# Reading a Binder Interface: Questions on a Cell Wall-Binding Protein

## The surface being covered

The target is a cell wall-binding protein from Micromonospora; the sequence shown may be only one domain of it. The binder covers a patch where strands supply W14, Y16, W26, W34 and I35, and loops supply T12, G20, K22, P23 and the run from V36 to S39. It is a mixed surface: broad aromatic rings, one positive lysine, and glycines whose exposed backbone can take part in hydrogen bonds.

Target sequence: MSGVSLTLHAMTTWLYAYDGGKPFAWTSDGRDYWIVGGSTWWARRDGKWLYSPRGRVVGYFDGQTVYDSDTHRPAYFVG

The binder is a 90-residue chain with four helices. Helix 3 lies across the middle of the patch, while helices 1, 2 and 4 and the N-terminal loop reach its edges.

Starting binder: NVEDIDEEELEALKKMSPEEVVEYYKDLVGEEAAEAQLAKFIEGAEMLLEWVDNSEDPEKYAEYRKKLEELFEIRRAAYEEALRQKRAAQ

Structure prediction before any mutation:
């Protein structure tokens, strides 16, 4: 990871799987999150809550951690 | 539980020309957003390839890595085509 790449990522936020650190999703506007690798819109953020495209709560932020809304266990972290 | 590579999507994309792939992404995210979105999908594929290559057992991901490379090449070709279309419209 070069310093040049860090500048390009200043406006992009990446979510990594809590277990293993696999890149999972990204956002460029803090609102819409997209699956890394695929082309799937994963969720829309409203406050601390993350909603699927169908309106279901799929996760929530607490600091730099996203918790799974069903299990309430850490699912992702902000890198 | 969300899968990052849709096998059916990848197989469909493999049969498309770069121009057709551009249209696919325009339908998916909107005409104005397609170029920027493709650039992010390409960057994401690069991050995933790096993750695989730095894993404790890269051979366990050999099939996944192959699919990531295929998807990366398809998206890169589409990105270049989107740029060509944009310049042609000037």
């Amino acid at each position: 990871m070069s310093g040049v790449s860090l500048t390009l990522h200043a406006m992009t936020t990446w979510l990594y799987a809590y277990d293993g650190g696999k890149p999972f999703a990204w956002t460029s506007d803090g609102r819409d999150y997209w699956i890394v690798g695929g082309s799937t819109w994963w969720a829309r953020r409203d406050g601390k809550w993350l909603y699927s495209p169908r309106g279901r709560v799929v996760g929530y932020f607490d600091g730099q951690t996203v918790y799974d809304s069903d299990t309430h266990r850490p699912a992702y972290f902000v890198g | 539980n969300v899968e990052d590579i849709d096998e059916e999507e990848l197989e469909a994309l493999k049969k498309m020309s770069p121009e057709e792939v551009v249209e696919y992404y325009k339908d998916l995210v909107g005409e104005e957003a397609a170029e920027a979105q493709l650039a992010k999908f390409i960057e994401g594929a690069e991050m995933l390839l790096e993750w695989v290559d730095n894993s404790e057992d890269p051979e366990k991901y050999a099939e996944y890595r192959k699919k990531l490379e295929e998807l990366f090449e398809i998206r890169r070709a589409a990105y270049e085509e989107a740029l060509r279309q944009k310049r042609a419209a000037q």

Structures and outcomes alike are computed, not measured: each verdict on binding is a prediction that rests on how favorable the modeled interface looks. Each variant is compared with the current lead, the best design so far, and replaces it only if it is predicted to bind better. Try to answer each question before reading on.

## Helix 3 beside K22 and P23

True or false: the mutation W to F at position 51 would cost the binder some of its binding to the target?

True; binding is predicted to weaken, and the lead stays as it is. In the lead, the binder's W51 lies against the target's K22 and P23, and its side chain hydrogen-bonds to the backbone of G20. The model does not place F51 reliably, so its new contacts can't be read. A likely reason is that phenylalanine keeps an aromatic ring but has no side-chain group able to form that hydrogen bond.

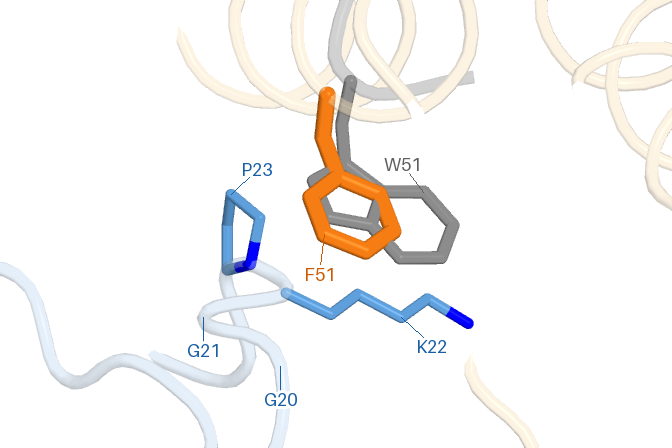
Close-up of W51F, with the old side chain in gray, the new one in orange and target residues G20, G21, K22 and P23 in blue. The close-ups each come from a single predicted structure, whose polar contacts are dashed; the description keeps to bonds found in a majority of the models.

Does pairing M to E at position 47 with L to F at position 48 cost us anything in binding to the target?

Yes, a large predicted loss, so neither mutation is kept. M47 sits among the target's W14, Y16 and P23, and its neighbor L48 covers K22, P23 and V36. Neither replacement has a dependable modeled position. Placing a charged glutamate among W14, Y16 and P23 probably hurts, but the two mutations came together, so their shares can't be separated.

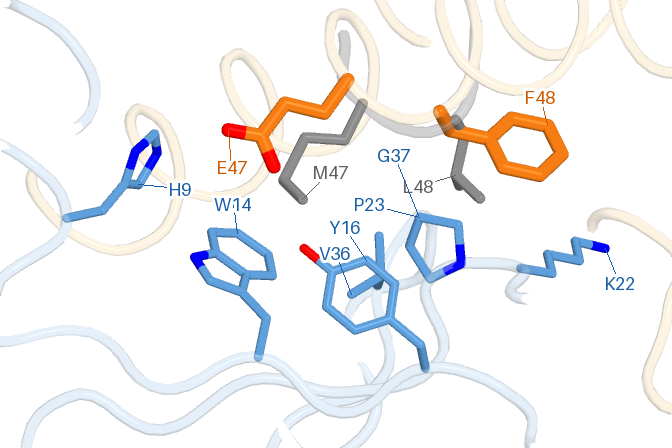
Close-up of M47E and L48F laid onto the earlier design's pose, with target residues including W14, Y16, K22, P23 and V36.

## Helix 3 over the strands and the G38–S39 loop

What's the binding outcome of F to S at position 41?

An improvement, by prediction, and S41 is carried forward. F41 rests on the target's G38 and S39; S41 gives up that contact and only grazes V36. Elsewhere in the binder, Y25 now rests on S39 and R75 on G38. Perhaps the smaller serine leaves room for these neighbors, though that is an inference from the contacts alone.

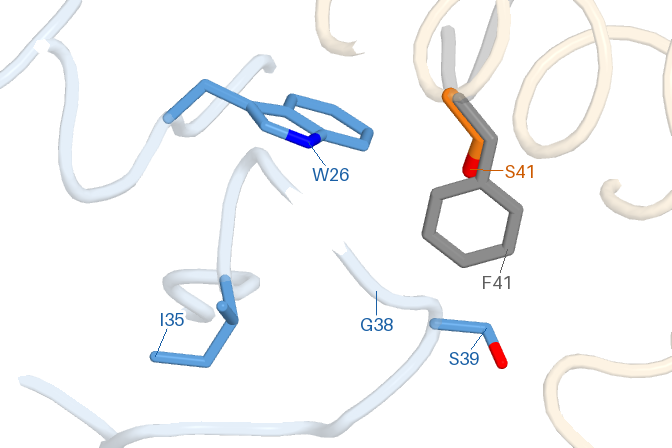
Close-up of F41S, with target residues W26, I35, G38 and S39.

Is the Q to H variant at position 37 going to bind the target worse?

No, better, according to the prediction, and H37 joins the current lead. Both the old glutamine and the new histidine lie against the target's W26 and W34. Histidine brings an aromatic ring to those two tryptophans, which may suit them better. Other contacts shift as well: the binder's W51 gains a side-chain hydrogen bond to the backbone of G20, while R75 no longer rests on G38.

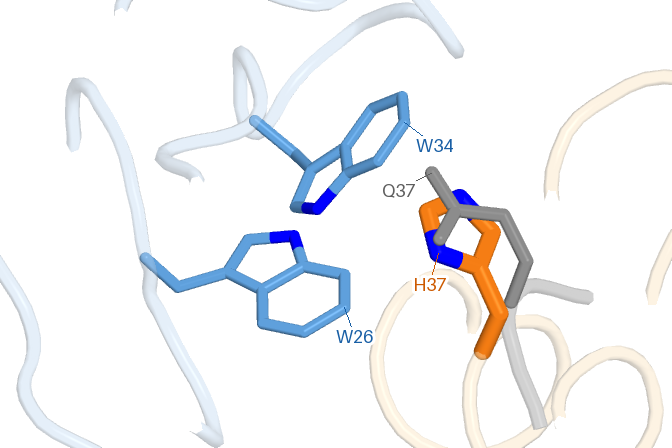
Close-up of Q37H, with target residues W26 and W34.

## The edge near G37, G38 and S39

Would you be so kind as to tell me whether the R to H variant at position 75 binds the target more tightly or more loosely than the current lead does?

Much more loosely, the model expects, so R75 stays. In the lead, this helix 4 arginine hydrogen-bonds to the backbone of the target's G38 and also to S39. With histidine there, the modeled position can't be trusted. Losing the arginine's hydrogen bonds may contribute, but without a reliable pose that remains tentative.

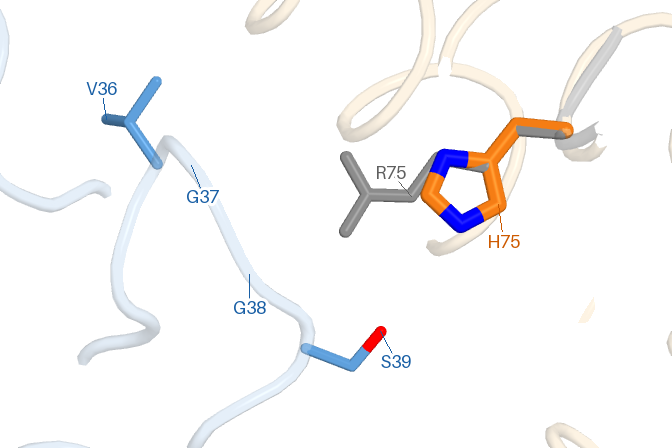
Close-up of R75H laid onto the earlier design's pose, with target residues V36, G37, G38 and S39.

Does the I to M variant at position 5 bind the target more tightly than the current lead does?

No, less tightly, by prediction, and I5 is retained. This residue is in the binder's N-terminal loop, where isoleucine and methionine alike make only a glancing contact with the target's G37. Around it, R75 gains a contact with G38 while Y25 loses its place against S39. One contact comes and another goes, so the contacts don't clearly explain the drop.

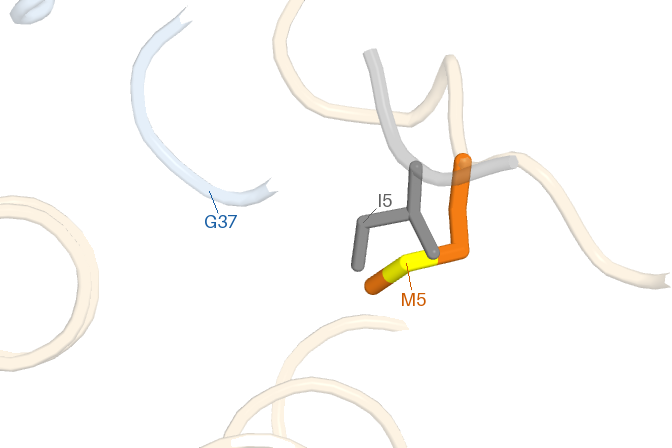
Close-up of I5M, with target residue G37.

## Helix 3 from K22 to V36

True or false: changing L to E at position 48 together with L to A at position 71 would cost the binder some of its binding to the target?

True, and the predicted loss is large; both leucines stay. L48 covers the target's K22, P23 and V36, whereas L71, on helix 4, only brushes G37. Neither new side chain is placed with confidence. Glutamate could in principle attract the positive K22, but its charge is a poor match for greasy P23 and V36, which may outweigh that. Since L71A came along too, the blame can't be assigned to L48E alone.

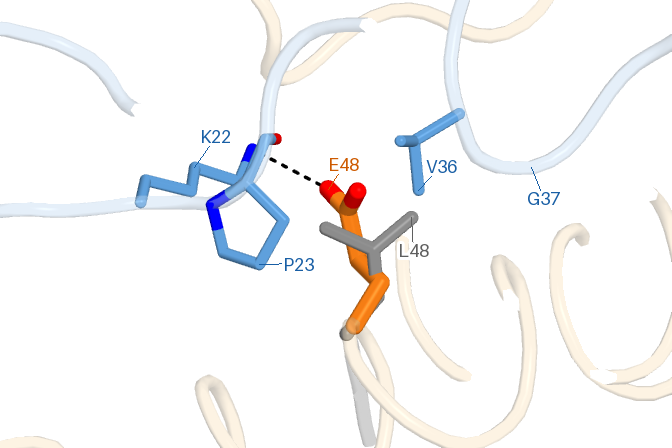
Close-up of L48E, with target residues K22, P23, V36 and G37.

Does combining K to S at position 40 with W to F at position 51 cost us anything in binding to the target?

Yes, a great deal, by prediction, and neither mutation is adopted. K40 hydrogen-bonds to the target's T12 and lies along T12 and W26, while W51 holds its place by G20, K22 and P23. Neither replacement gets a trustworthy position. W51F was already predicted to weaken an earlier lead by itself. Serine's shorter side chain may well add to the harm by giving up lysine's reach, but K40S was not tested separately.

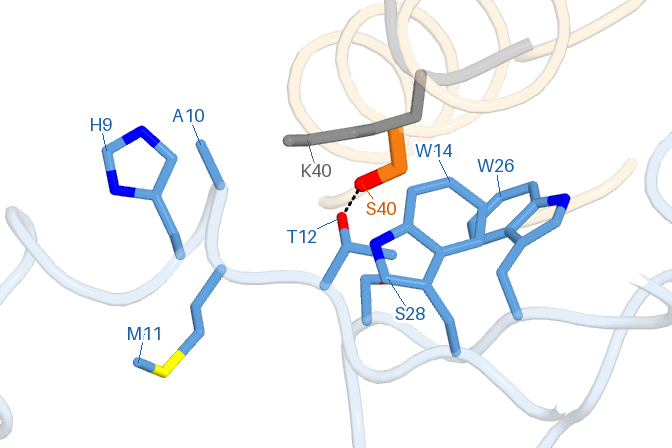
Close-up of K40S, with target residues including T12, W14 and W26.

What's the binding outcome of A to N at position 45?

An improvement, as the model sees it, and N45 enters the current lead. Alanine and asparagine both make only a fleeting contact with the target's V36, so the mutated residue itself shows no obvious gain. The visible change is on helix 1, where the binder's E9 now rests against S39. How the mutation leads to that is not something the contacts reveal.

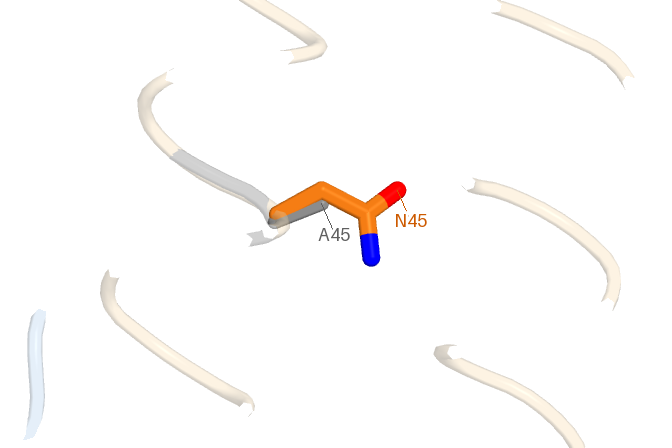
Close-up of A45N, where no target residue is close enough to be drawn.

## The N-terminal loop and its neighbors

Is the V to P variant at position 2 going to bind the target worse?

No, about equally well, by prediction; with no gain to bank, V2 stays. In the current lead, V2 has no lasting contact with the target, and neither does P2. A mutation at a spot that isn't engaging the target may simply have little to disturb.

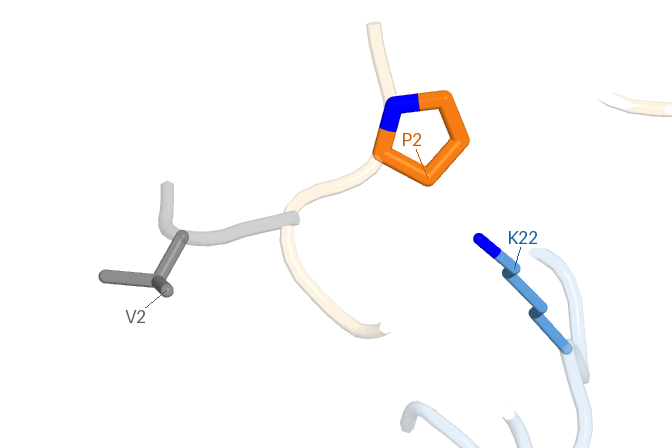
Close-up of V2P, with the old binder laid onto the new pose and target residue K22 shown.

Would you tell me whether joining I to H at position 5 with K to Q at position 40 makes the binder hold the target more tightly or more loosely than the current lead does?

Far more loosely, the prediction says, and both original residues remain. Q40 keeps everything K40 had: the hydrogen bond to the target's T12 and the contacts with T12 and W26. H5 trades its slight touch on G37 for one on T40. V2 gains a contact with I35, but Y64 loses its hydrogen bond to K22 and R75 loses its bond to the backbone of G38. Those two losses may account for part of the drop, though they can't be traced to either mutation.

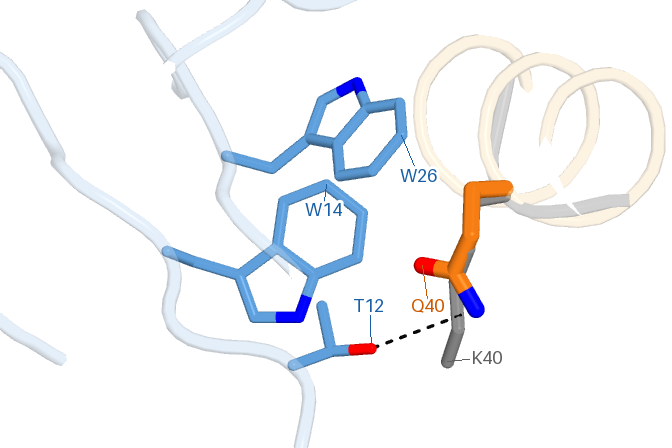
Close-up of K40Q, with target residues T12, W14 and W26.

## Two tryptophan contacts, one on each side

Does the V to I variant at position 29 bind the target more tightly than the current lead does?

No, less tightly, by prediction, so V29 stays. Valine and isoleucine both lie against the target's W34 from helix 2, and no other contact is seen to change. Isoleucine is slightly bulkier, and perhaps the space there is snug, but the contacts themselves don't show why binding should suffer.

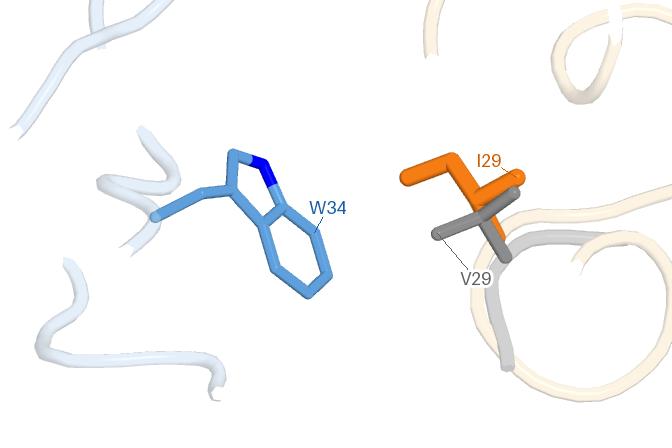
Close-up of V29I, with target residue W34.

True or false: W to D at position 51 would cost the binder some of its binding to the target?

True, with a large predicted loss, and W51 is kept. The tryptophan covers the target's K22 and P23 and hydrogen-bonds to the backbone of G20. D51 has no dependable modeled position. Aspartate is small and charged, so it offers no broad ring to cover P23, and its possible attraction to K22 does not appear to make up for that.

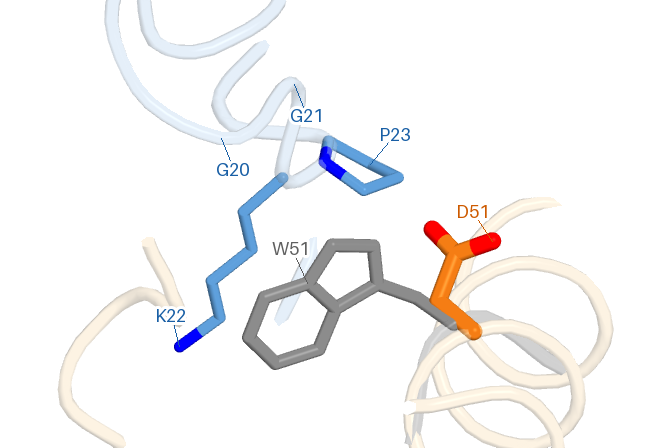
Close-up of W51D laid onto the earlier design's pose, with target residues G20, G21, K22 and P23.

## Helices 1, 3 and 4 around the rim

Does changing L to I at position 49 together with R to H at position 75 cost us anything in binding to the target?

No, it is predicted to gain binding, and both mutations are carried forward. Residue 49 has no lasting target contact before or after. At position 75, the arginine's hydrogen bond to the backbone of the target's G38 gives way to a light touch on G37 and G38. Meanwhile the side chains of S41 and N45 gain hydrogen bonds to the backbones of G38 and G37, though E9 and Y25 lose contacts with S39. The new bonds may compensate for the arginine's. R75H alone fared far worse in an earlier lead, before N45 was present, so its effect seems to depend on its surroundings; whether N45, I49 or both matter is not isolated.

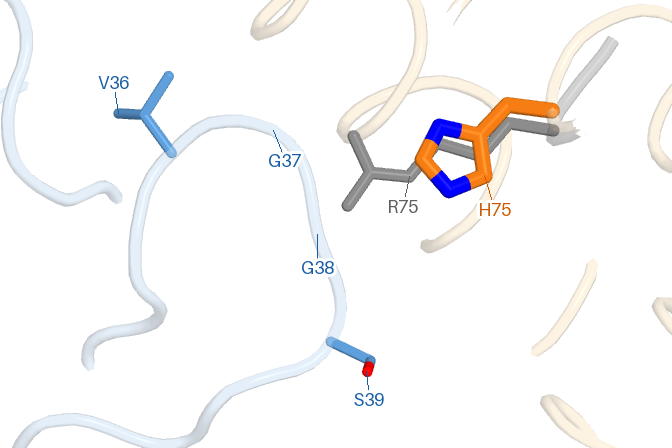
Close-up of R75H, with target residues V36, G37, G38 and S39.

What's the binding outcome of E to T at position 43?

No meaningful shift is predicted, so E43 stays. Both glutamate and threonine rest against the target's W14. The negative charge therefore seems unnecessary here, as the smaller, neutral side chain keeps the same contact.

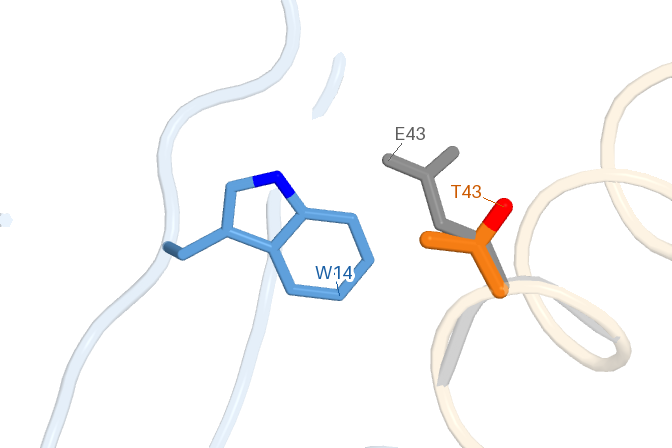
Close-up of E43T, with target residue W14.

Is the E to D variant at position 9 going to bind the target worse?

No, about equally well, by prediction, and E9 is retained. E9 hydrogen-bonds to the target's S39 from helix 1; D9 has no lasting target contact. Aspartate carries the same charge on a shorter side chain, which may be why it falls short. The binder's Y24 now rests on S39, which perhaps offsets the loss.

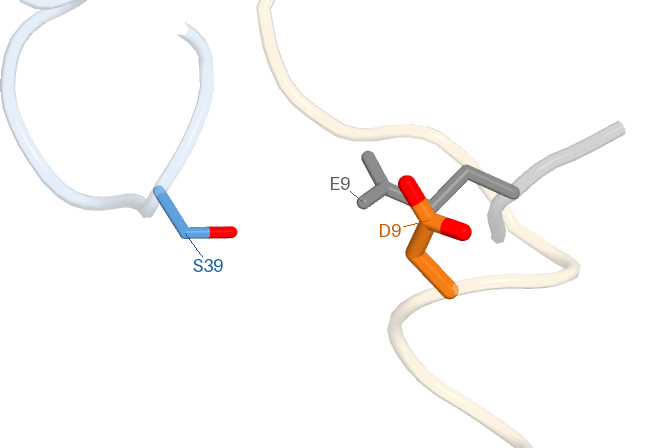
Close-up of E9D, with target residue S39.

## The finished interface

The best design overall carries Q37H, F41S, A45N, L49I and R75H, and is predicted to bind far better than the starting binder. In its confidently modeled interface, H37 lies against the target's W26 and W34 and also hydrogen-bonds to the backbone of G38, while S41 and N45 reach the backbones of G38 and G37. K22 is held by a salt bridge from D4 and hydrogen bonds from Y64 and the backbone of N1.

Final binder: NVEDIDEEELEALKKMSPEEVVEYYKDLVGEEAAEAHLAKSIEGNEMLIEWVDNSEDPEKYAEYRKKLEELFEIHRAAYEEALRQKRAAQ

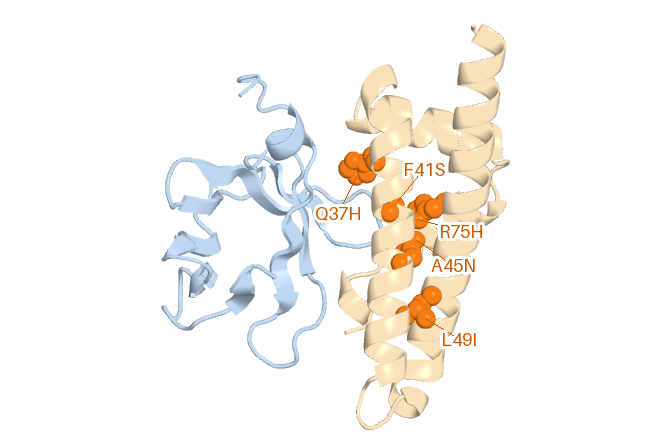
The whole final complex, with the target in pale blue, the binder in pale orange and the side chains that differ from the start as orange spheres.

## What this target wants from a binder

The predictions favor a helix 3 that is greasy and aromatic where it meets the strands and P23, and small and polar where it meets the glycine loop. Position 51 gives the clearest lesson: it favors tryptophan, with phenylalanine worse and aspartate far worse. M47 and L48 appear to belong beside W14, Y16, P23 and V36, and glutamate there is best avoided, though every test of these positions included a second mutation. Position 37 favors histidine over glutamine against W26 and W34, and position 29 favors valine over isoleucine against W34.

Near G37 and G38, serine at 41 and asparagine at 45 are favored, and both end up bonding to the target's backbone. Histidine at 75 is favored only in the later setting, so it should not be copied without its partners. K40 is worth keeping for T12 and W26, although its replacements were tested only in pairs. I5 is also best left alone, despite its slight contact.

Positions 2, 9 and 43 look more forgiving, at least toward the single changes tried. The wider lesson is to protect the central contacts first, then tune the rim, and to judge each mutation in the design that will carry it.